# Reshaping a minibinder for SdhE

Our target is the FAD assembly factor SdhE, from Alphaproteobacteria.

Here is its sequence: MTLDHMRLPGNRQAGGKMEEHEERLRKLRMRSWRRGIKEMDLILGPFSDSEIEAMSPADLDLYEVLLNENDQDLYPWITARFSGNHPGPEQFSALLDRVADFARDRLAKKN

And here is the minibinder we start from: QQEEEDANELSAEALEIFIRISRRFLRGARRNLRRMLRSGRASPREIRKAERKIRELERLLAELIRMYRRAQQ

Computed backbone of the complex, before any changes:
Amino acid sequence: MTLDHMRLPGNRQAGGKMEEHEERLRKLRMRSWRRGIKEMDLILGPFSDSEIEAMSPADLDLYEVLLNENDQDLYPWITARFSGNHPGPEQFSALLDRVADFARDRLAKKN
Amino acid sequence: QQEEEDANELSAEALEIFIRISRRFLRGARRNLRRMLRSGRASPREIRKAERKIRELERLLAELIRMYRRAQQ
Repeated sequence: MTLDHMRLPGNRQAGGKMEEHEERLRKLRMRSWRRGIKEMDLILGPFSDSEIEAMSPADLDLYEVLLNENDQDLYPWITARFSGNHPGPEQFSALLDRVADFARDRLAKKN
Repeated sequence: QQEEEDANELSAEALEIFIRISRRFLRGARRNLRRMLRSGRASPREIRKAERKIRELERLLAELIRMYRRAQQ
């Protein structure tokens, strides 16, 4: 993938760990934005742009595992939280809460 | 309790989108279950999982519609 097009040749090679981390984030953002169902892009895309850079390594690993789930499962797991229900595997529960809270805050009524 | 719900209410516009999405997923889930039953290849566990998905989506859709009606008031 292209981190400034891999085009600062010395920089990419000199900072291997940082470039690997940035490449990982770029790939996770791509997977969040390029779902098979566009409406999931509205939930996961903005979350990934805003939230994953600051995640702990453990949370980032868990987010990556979450993205392996299909949208037929992810969608109701996330959106049921809008009405106070918390379905889905317990291992994802805190992460699903965080994703849903972010979406709710972004899409809430403005008063 | 009611005040907490109002403080974090989704916009009516967002709820319309989620209602449309939920209806689409529900139609797909129902079609998938019918396909499974016709094929005879799905295990009882797979059929029960498909049925649970349909019930989950039905509950979600009902709640979103309730929220939407509230947001219109």

Every structure and every effect we discuss is computed, by comparing predicted complexes, and none is measured.

## Ser22 to Thr

We begin in the binder's first helix. After Ser22 to Thr, the predicted affinity for the target is higher. Both side chains hydrogen-bond to the target's Tyr75, and the binder's Leu60 actually loses touch with that tyrosine, so the contacts don't explain the gain. Perhaps threonine's extra methyl group steadies the hydroxyl. This mutant becomes our working design.

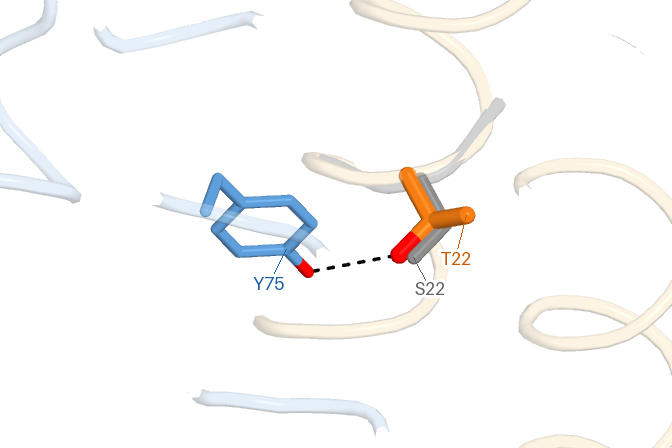
Ser22 to Thr beside Tyr75, with the old side chain gray, the new one orange and the target residue blue. Dashes in these pictures mark polar contacts in a single prediction; the text goes by what most predictions agree on, which may be fewer bonds.

## Ile21 to Val and Phe25 to Arg

Two substitutions in the same helix, Ile21 to Val and Phe25 to Arg, greatly weaken predicted binding. Valine still reaches the target's Glu39 but not Tyr75. Phenylalanine lies against the target's Ile37, Asp71, Gln72 and Tyr75, whereas arginine keeps only Tyr75, and the binder shifts. A flexible, charged chain probably replaces that ring poorly, though valine may share the blame. We keep neither.

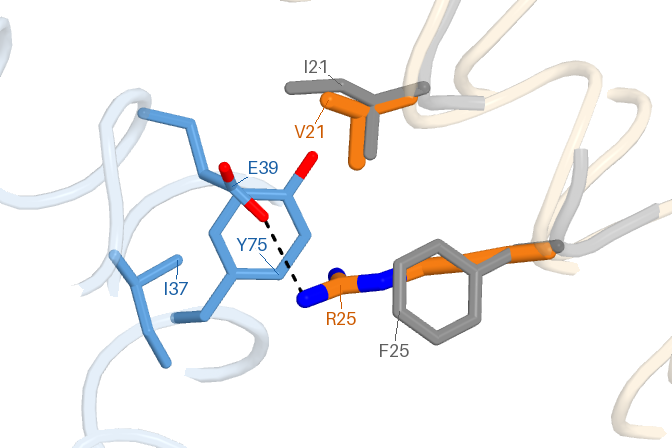
Ile21 to Val and Phe25 to Arg near the target's Ile37, Glu39 and Tyr75, with the old binder laid onto the new pose.

## Glu9 to Ala, Arg24 to Met and Leu60 to Phe

Judged against the working design, the mutant with Glu9 to Ala, Arg24 to Met and Leu60 to Phe has a far looser predicted hold. It can't be placed reliably, so we know only the old contacts. Glu9 and Arg24 form salt bridges with the target's Lys109 and Glu39, which neutral replacements cannot make. Leu60, in the second helix, rests on the target's Pro76 and Thr79, where a ring might be crowded. We discard all three.

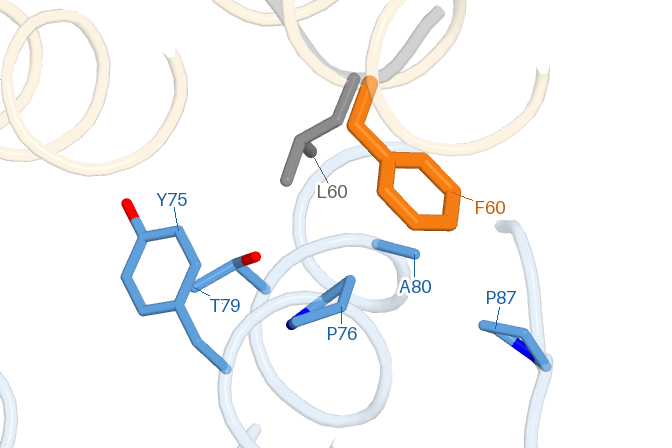
Leu60 to Phe, with the target's Tyr75, Pro76, Thr79 and Ala80.

## Ile21 to Gly and Arg41 to Lys

Predicted binding after Ile21 to Gly and Arg41 to Lys is stronger. Isoleucine leans on the target's Glu39 and Tyr75, while glycine only grazes them, and the binder's Thr22 gains a backbone hydrogen bond to Tyr75. Removing bulk may let the helix settle against the tyrosine. Position 41, in a loop, makes no lasting contact either way, but we can't separate the two effects. Both enter the working design.

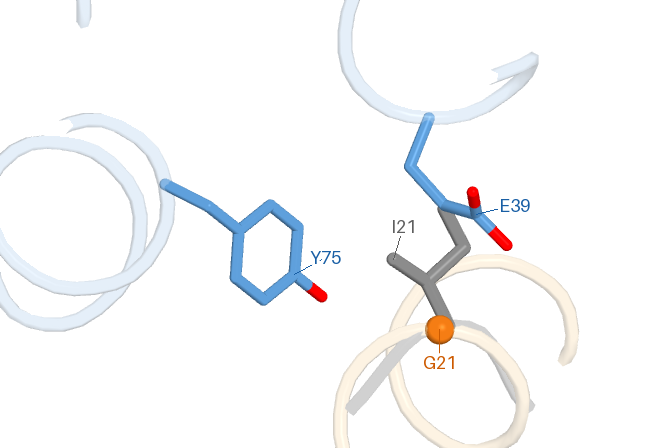
Ile21 to Gly, next to the target's Glu39 and Tyr75.

## Glu9 to Trp, Ser11 to Glu and Ile17 to Val

After Glu9 to Trp, Ser11 to Glu and Ile17 to Val, all in the first helix, the computed affinity is much lower. Tryptophan keeps the backbone hydrogen bond with the target's Lys109 but forfeits the salt bridge. Glu11 adds contacts with the target's Lys109 and Lys110, and position 17 trades the target's Leu42 for Glu39. The binder's Thr22 and Glu63 also lose hydrogen bonds. These polar losses may outweigh the gains, and the working design stands.

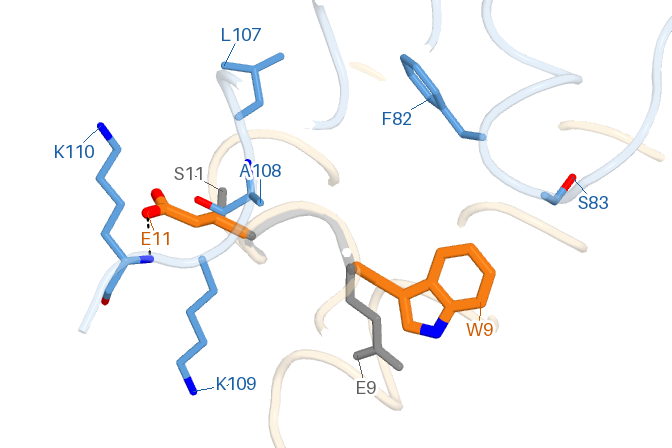
Glu9 to Trp and Ser11 to Glu, along the target's Leu107 through Lys110.

## Ser11 to Ile

A single substitution, Ser11 to Ile, sharply weakens modelled binding. The backbone hydrogen bond with the target's Leu107 survives, and isoleucine adds packing against Leu107 and Lys109. Farther along, the binder's Thr22 loses its backbone bond to the target's Tyr75. In this arrangement, the added bulk may disturb how the helix sits. We stay with serine.

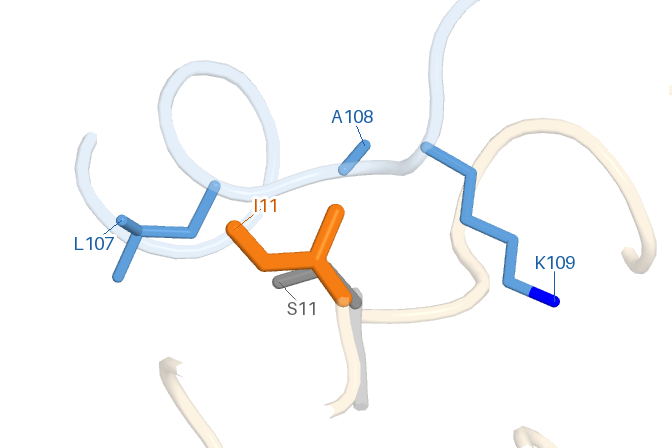
Ser11 to Ile, beside the target's Leu107, Ala108 and Lys109.

## Ser11 to Lys and Phe18 to Tyr

With Ser11 to Lys and Phe18 to Tyr, the predicted hold is looser than the working design's. Lysine stretches along the target's Leu107, Ala108 and Lys109. Phe18 occupies a largely hydrophobic patch formed by the target's Leu42, Ile43, Thr79, Phe82 and Leu107. Tyrosine keeps most of that and hydrogen-bonds to the target's Glu39 backbone, but both it and the binder's Ile17 lose Leu42. Burying a hydroxyl may cost more than the bond repays. Neither substitution stays.

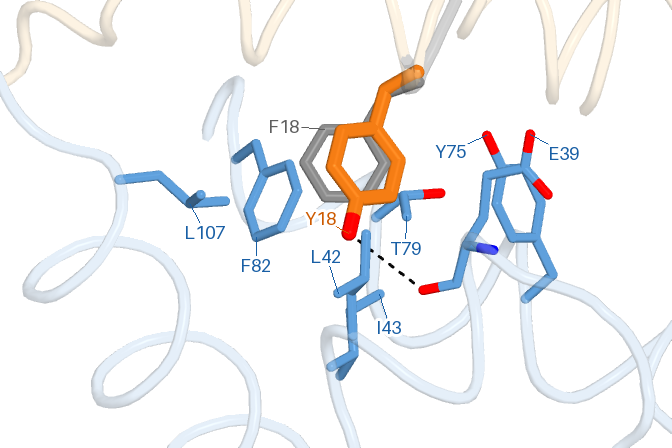
Phe18 to Tyr, among target residues including Glu39, Leu42, Ile43 and Phe82.

## Ser11 to Ile, Glu56 to Asp and Arg59 to Glu

Binding after Ser11 to Ile, Glu56 to Asp and Arg59 to Glu is predicted to be stronger. Two second-helix positions that lacked steady contacts now engage: Asp56 meets the target's Ala80 and Asn85, and Glu59 hydrogen-bonds to Asn85. The binder shifts, and Ile11 gives up its backbone bond to lie against the target's Leu107 and Lys110. The binder's Glu4 and Asn8 pick up the target's tail, Lys109 through Asn111, while Glu9 and Leu10 lose contacts.

Remember that Ile11 alone does badly. Its effect seems to depend on its companions, perhaps through the new seating. We carry all three forward.

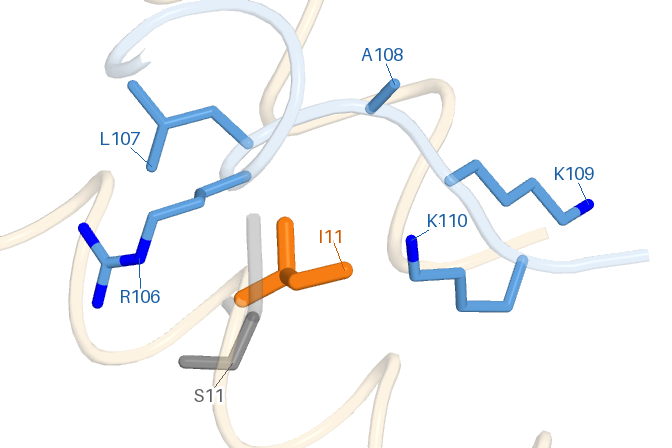
Ser11 to Ile near the target's Arg106 through Lys110, with the old binder laid onto the new pose.

## Glu4 to Met, Asn8 to Gln and Leu15 to Lys

After Glu4 to Met, Asn8 to Gln and Leu15 to Lys, the expected affinity is far lower. Glu4 and Asn8 hold the target's tail, with Asn8 hydrogen-bonded to the backbone of Lys110, and neither replacement stays in contact. Lys15 still touches the target's Leu107, but brings a charge to a hydrophobic partner. Removing an acid and adding a base may also suit the lysine-bearing tail poorly. We set this mutant aside.

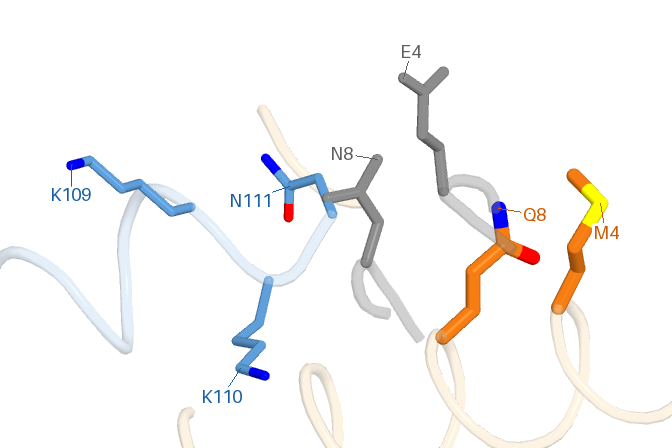
Glu4 to Met and Asn8 to Gln, with the target's Lys109, Lys110 and Asn111.

## Phe18 to His, Arg24 to Leu and Glu63 to Gln

Spanning both helices, Phe18 to His, Arg24 to Leu and Glu63 to Gln severely weaken predicted binding. No trustworthy arrangement emerges. Arg24 and Glu63 supply salt bridges to the target's Glu39 and Arg104, and both charges are removed. Histidine also offers a smaller, more polar ring to the target's Leu42, Ile43 and Leu107. Any of these could matter, and we adopt none.

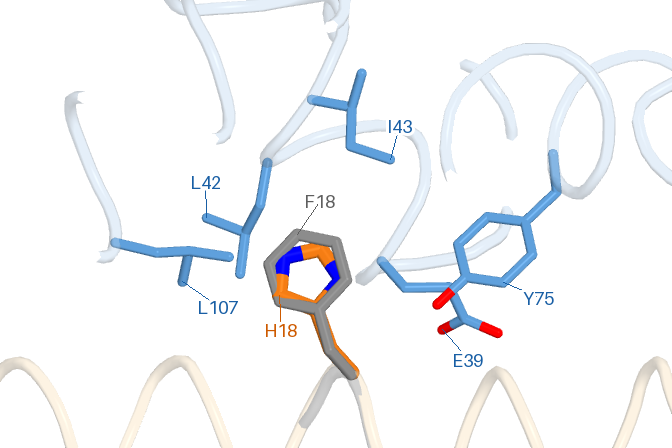
Phe18 to His, with the target's Glu39, Leu42, Ile43, Tyr75 and Leu107.

## Gly21 to His and Phe25 to Asn

Compared with the working design, the mutant carrying Gly21 to His and Phe25 to Asn has a much looser modelled grip. Histidine adds what glycine lacks, a hydrogen bond to the target's Glu39 and packing against Tyr75. But asparagine merely brushes Tyr75, abandoning the broad surface under phenylalanine, and contacts with the target's tail slip. Either losing the ring or refilling position 21 could be responsible. We keep Gly21 and Phe25.

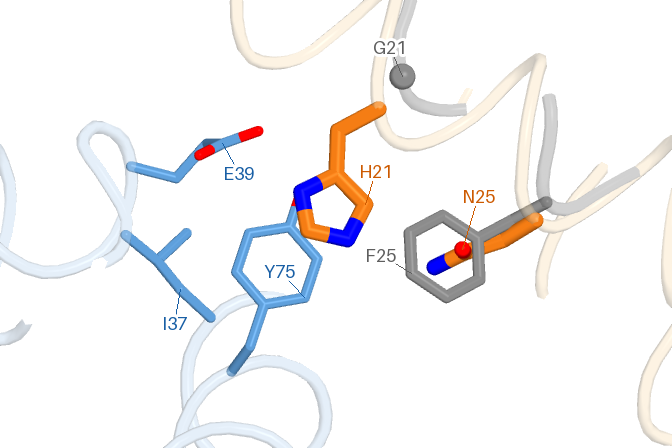
Gly21 to His and Phe25 to Asn near the target's Ile37, Glu39 and Tyr75, with the old binder overlaid on the new pose.

## Leu15 to Gly

Computed binding after Leu15 to Gly is much weaker. Leucine rests against the target's Leu107, and glycine has no side chain to offer. The binder's Glu4 and Asn8 lose tail contacts too. This suggests that the leucine pairing helps position the target's tail, though glycine may also loosen the first helix. Leucine stays.

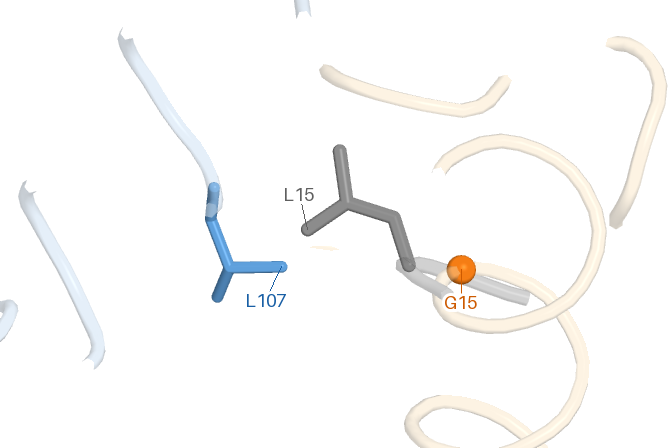
Leu15 to Gly, opposite the target's Leu107.

## Glu4 to Ser, Leu15 to Val and Phe25 to Tyr

After Glu4 to Ser, Leu15 to Val and Phe25 to Tyr, the predicted affinity is much lower. Serine lets go of the target's tail, as does the binder's Asn8. Valine scarcely reaches the target's Leu107, and tyrosine keeps the ring's partners except the target's Ile37. Valine is hydrophobic but may simply be too short, although this mutant doesn't isolate it. The working design is unchanged.

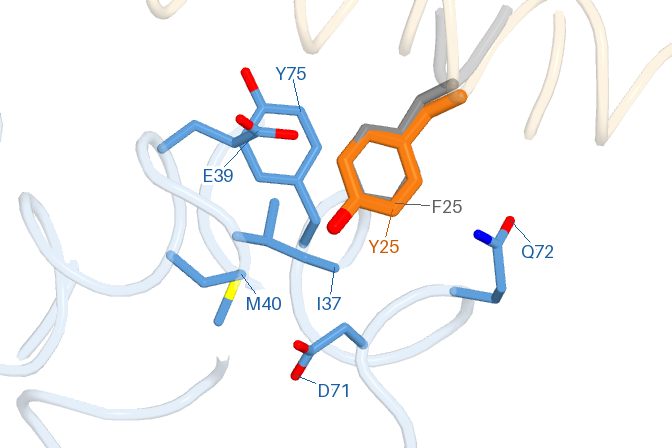
Phe25 to Tyr, among target residues including Ile37, Asp71, Gln72 and Tyr75.

## Thr22 to Phe

One first-helix substitution, Thr22 to Phe, greatly weakens expected binding. Threonine hydrogen-bonds to the target's Tyr75, and with phenylalanine there is no dependable picture of the complex. Since serine and threonine both make that bond, the likely reading is that this spot suits a small hydroxyl side chain and lacks room for a ring. We retain threonine.

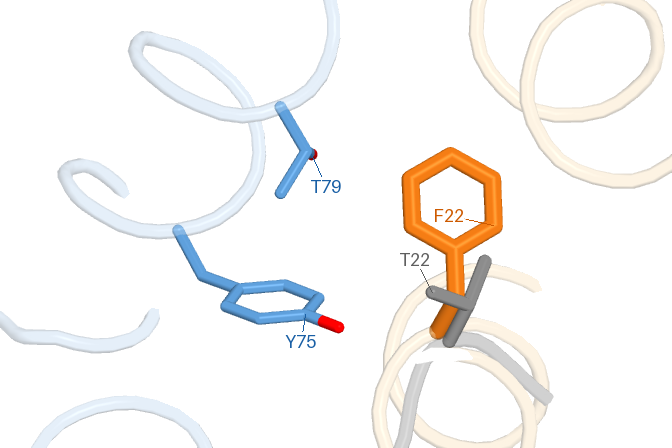
Thr22 to Phe, beside the target's Tyr75 and Thr79.

## Glu4 to Leu, Lys53 to Arg and Leu64 to Phe

Set against the working design, the mutant with Glu4 to Leu, Lys53 to Arg and Leu64 to Phe has a far looser computed hold. In the second helix, arginine preserves lysine's salt bridge with the target's Asp73, but loses Pro76 and the hydrogen bond to Gln72's backbone. Phe64 adds the target's Thr79 to leucine's contact with Phe82. Meanwhile, binder positions 4 and 8 release the tail. The extra packing apparently can't compensate, so we drop all three.

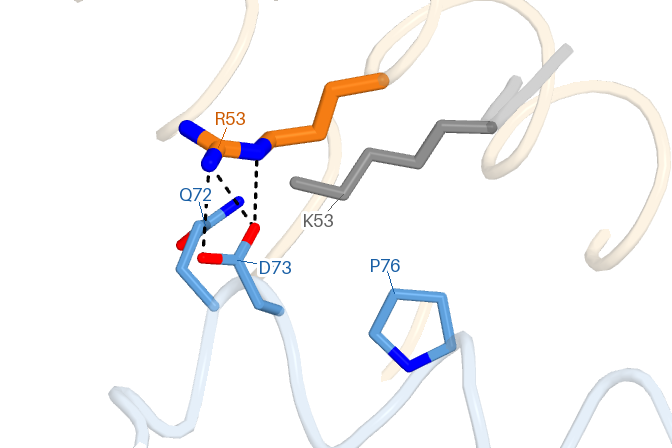
Lys53 to Arg, with the target's Gln72, Asp73 and Pro76.

## Leu15 to Arg and Glu63 to Asp

Modelled binding after Leu15 to Arg and Glu63 to Asp is far weaker. Arginine still lies on the target's Leu107 and even hydrogen-bonds to its backbone. Aspartate, one carbon shorter than glutamate, exchanges the salt bridge with the target's Arg104 for a hydrogen bond to Ser83, and tail contacts fall away again. Shorter reach, or positive charge near the tail's lysines, could explain it. We keep neither.

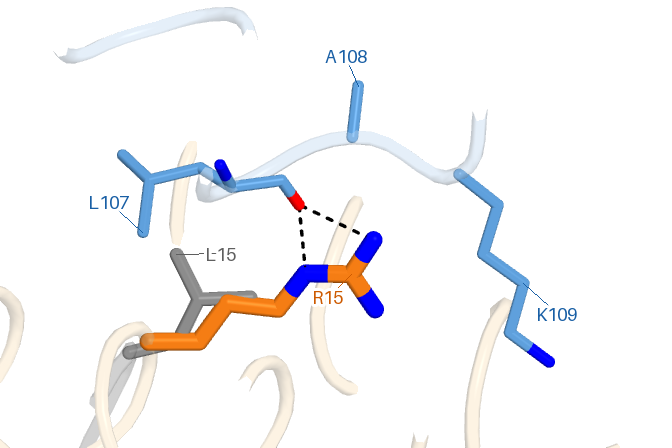
Leu15 to Arg, alongside the target's Leu107, Ala108 and Lys109.

## Leu57 to Val

After Leu57 to Val, in the second helix, the predicted affinity is far lower. Leucine touches the target's Tyr75 and Pro76, while valine reaches only Pro76. The binder shifts, recovering older contacts through Glu9 and Leu10 but losing tail contacts through Glu4 and Asn8. Leucine's reach to Tyr75 may help seat the whole binder, and it remains in place.

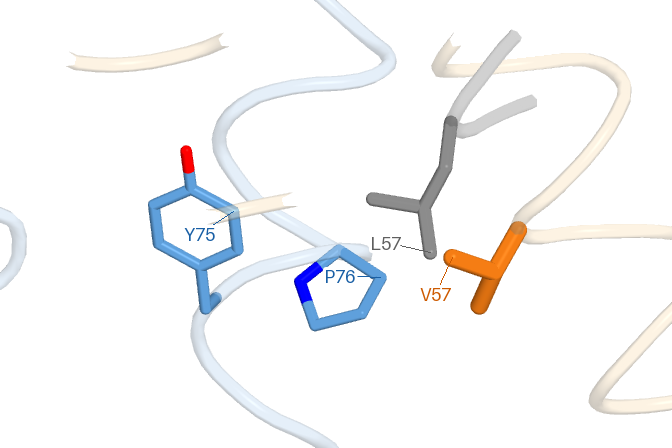
Leu57 to Val near the target's Tyr75 and Pro76.

## What SdhE asks of a binder

Our best design combines Ser11 to Ile, Ile21 to Gly, Ser22 to Thr, Arg41 to Lys, Glu56 to Asp and Arg59 to Glu. It is predicted to bind far better than the starting design, with a confidently modelled interface.

Here is its sequence: QQEEEDANELIAEALEIFIRGTRRFLRGARRNLRRMLRSGKASPREIRKAERKIRDLEELLAELIRMYRRAQQ

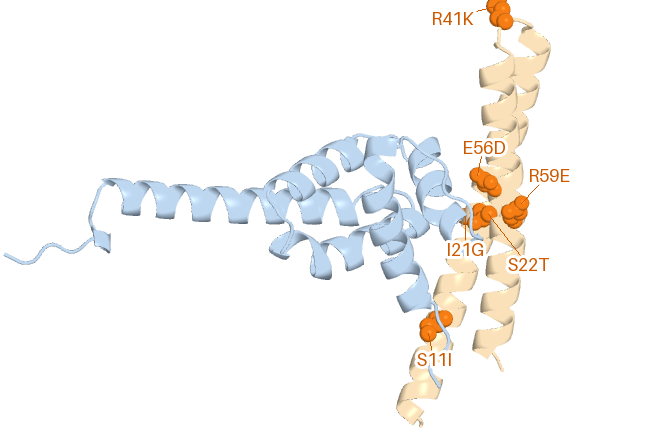
The whole final complex, with the target pale blue, the binder pale orange and the side chains that differ from the start as orange spheres.

The predictions favor a binder that surrounds the target's Tyr75. That means hydrophobic rings at binder positions 18 and 25, a small hydroxyl side chain at 22, preferably threonine, leucine's reach at 57 and probably minimal bulk at 21.

They also favor holding the target's Leu107 and tail through the binder's Leu15, Glu4 and Asn8, with Ile11 favored only in the company of Asp56 and Glu59. Around these sit salt bridges from the binder's Arg24, Lys53 and Glu63 to the target's Glu39, Asp73 and Arg104, respectively. The evidence is cleanest for positions 15, 22 and 57, where single substitutions isolate the effect; most other preferences come from combined changes.

Finally, the predictions argue against shortening leucines 15 and 57, putting a ring at 22, making the two phenylalanines more polar, or removing the paired charges. And a new contact deserves caution, because several mutants gain one locally, lose others farther away, and are predicted to bind more weakly.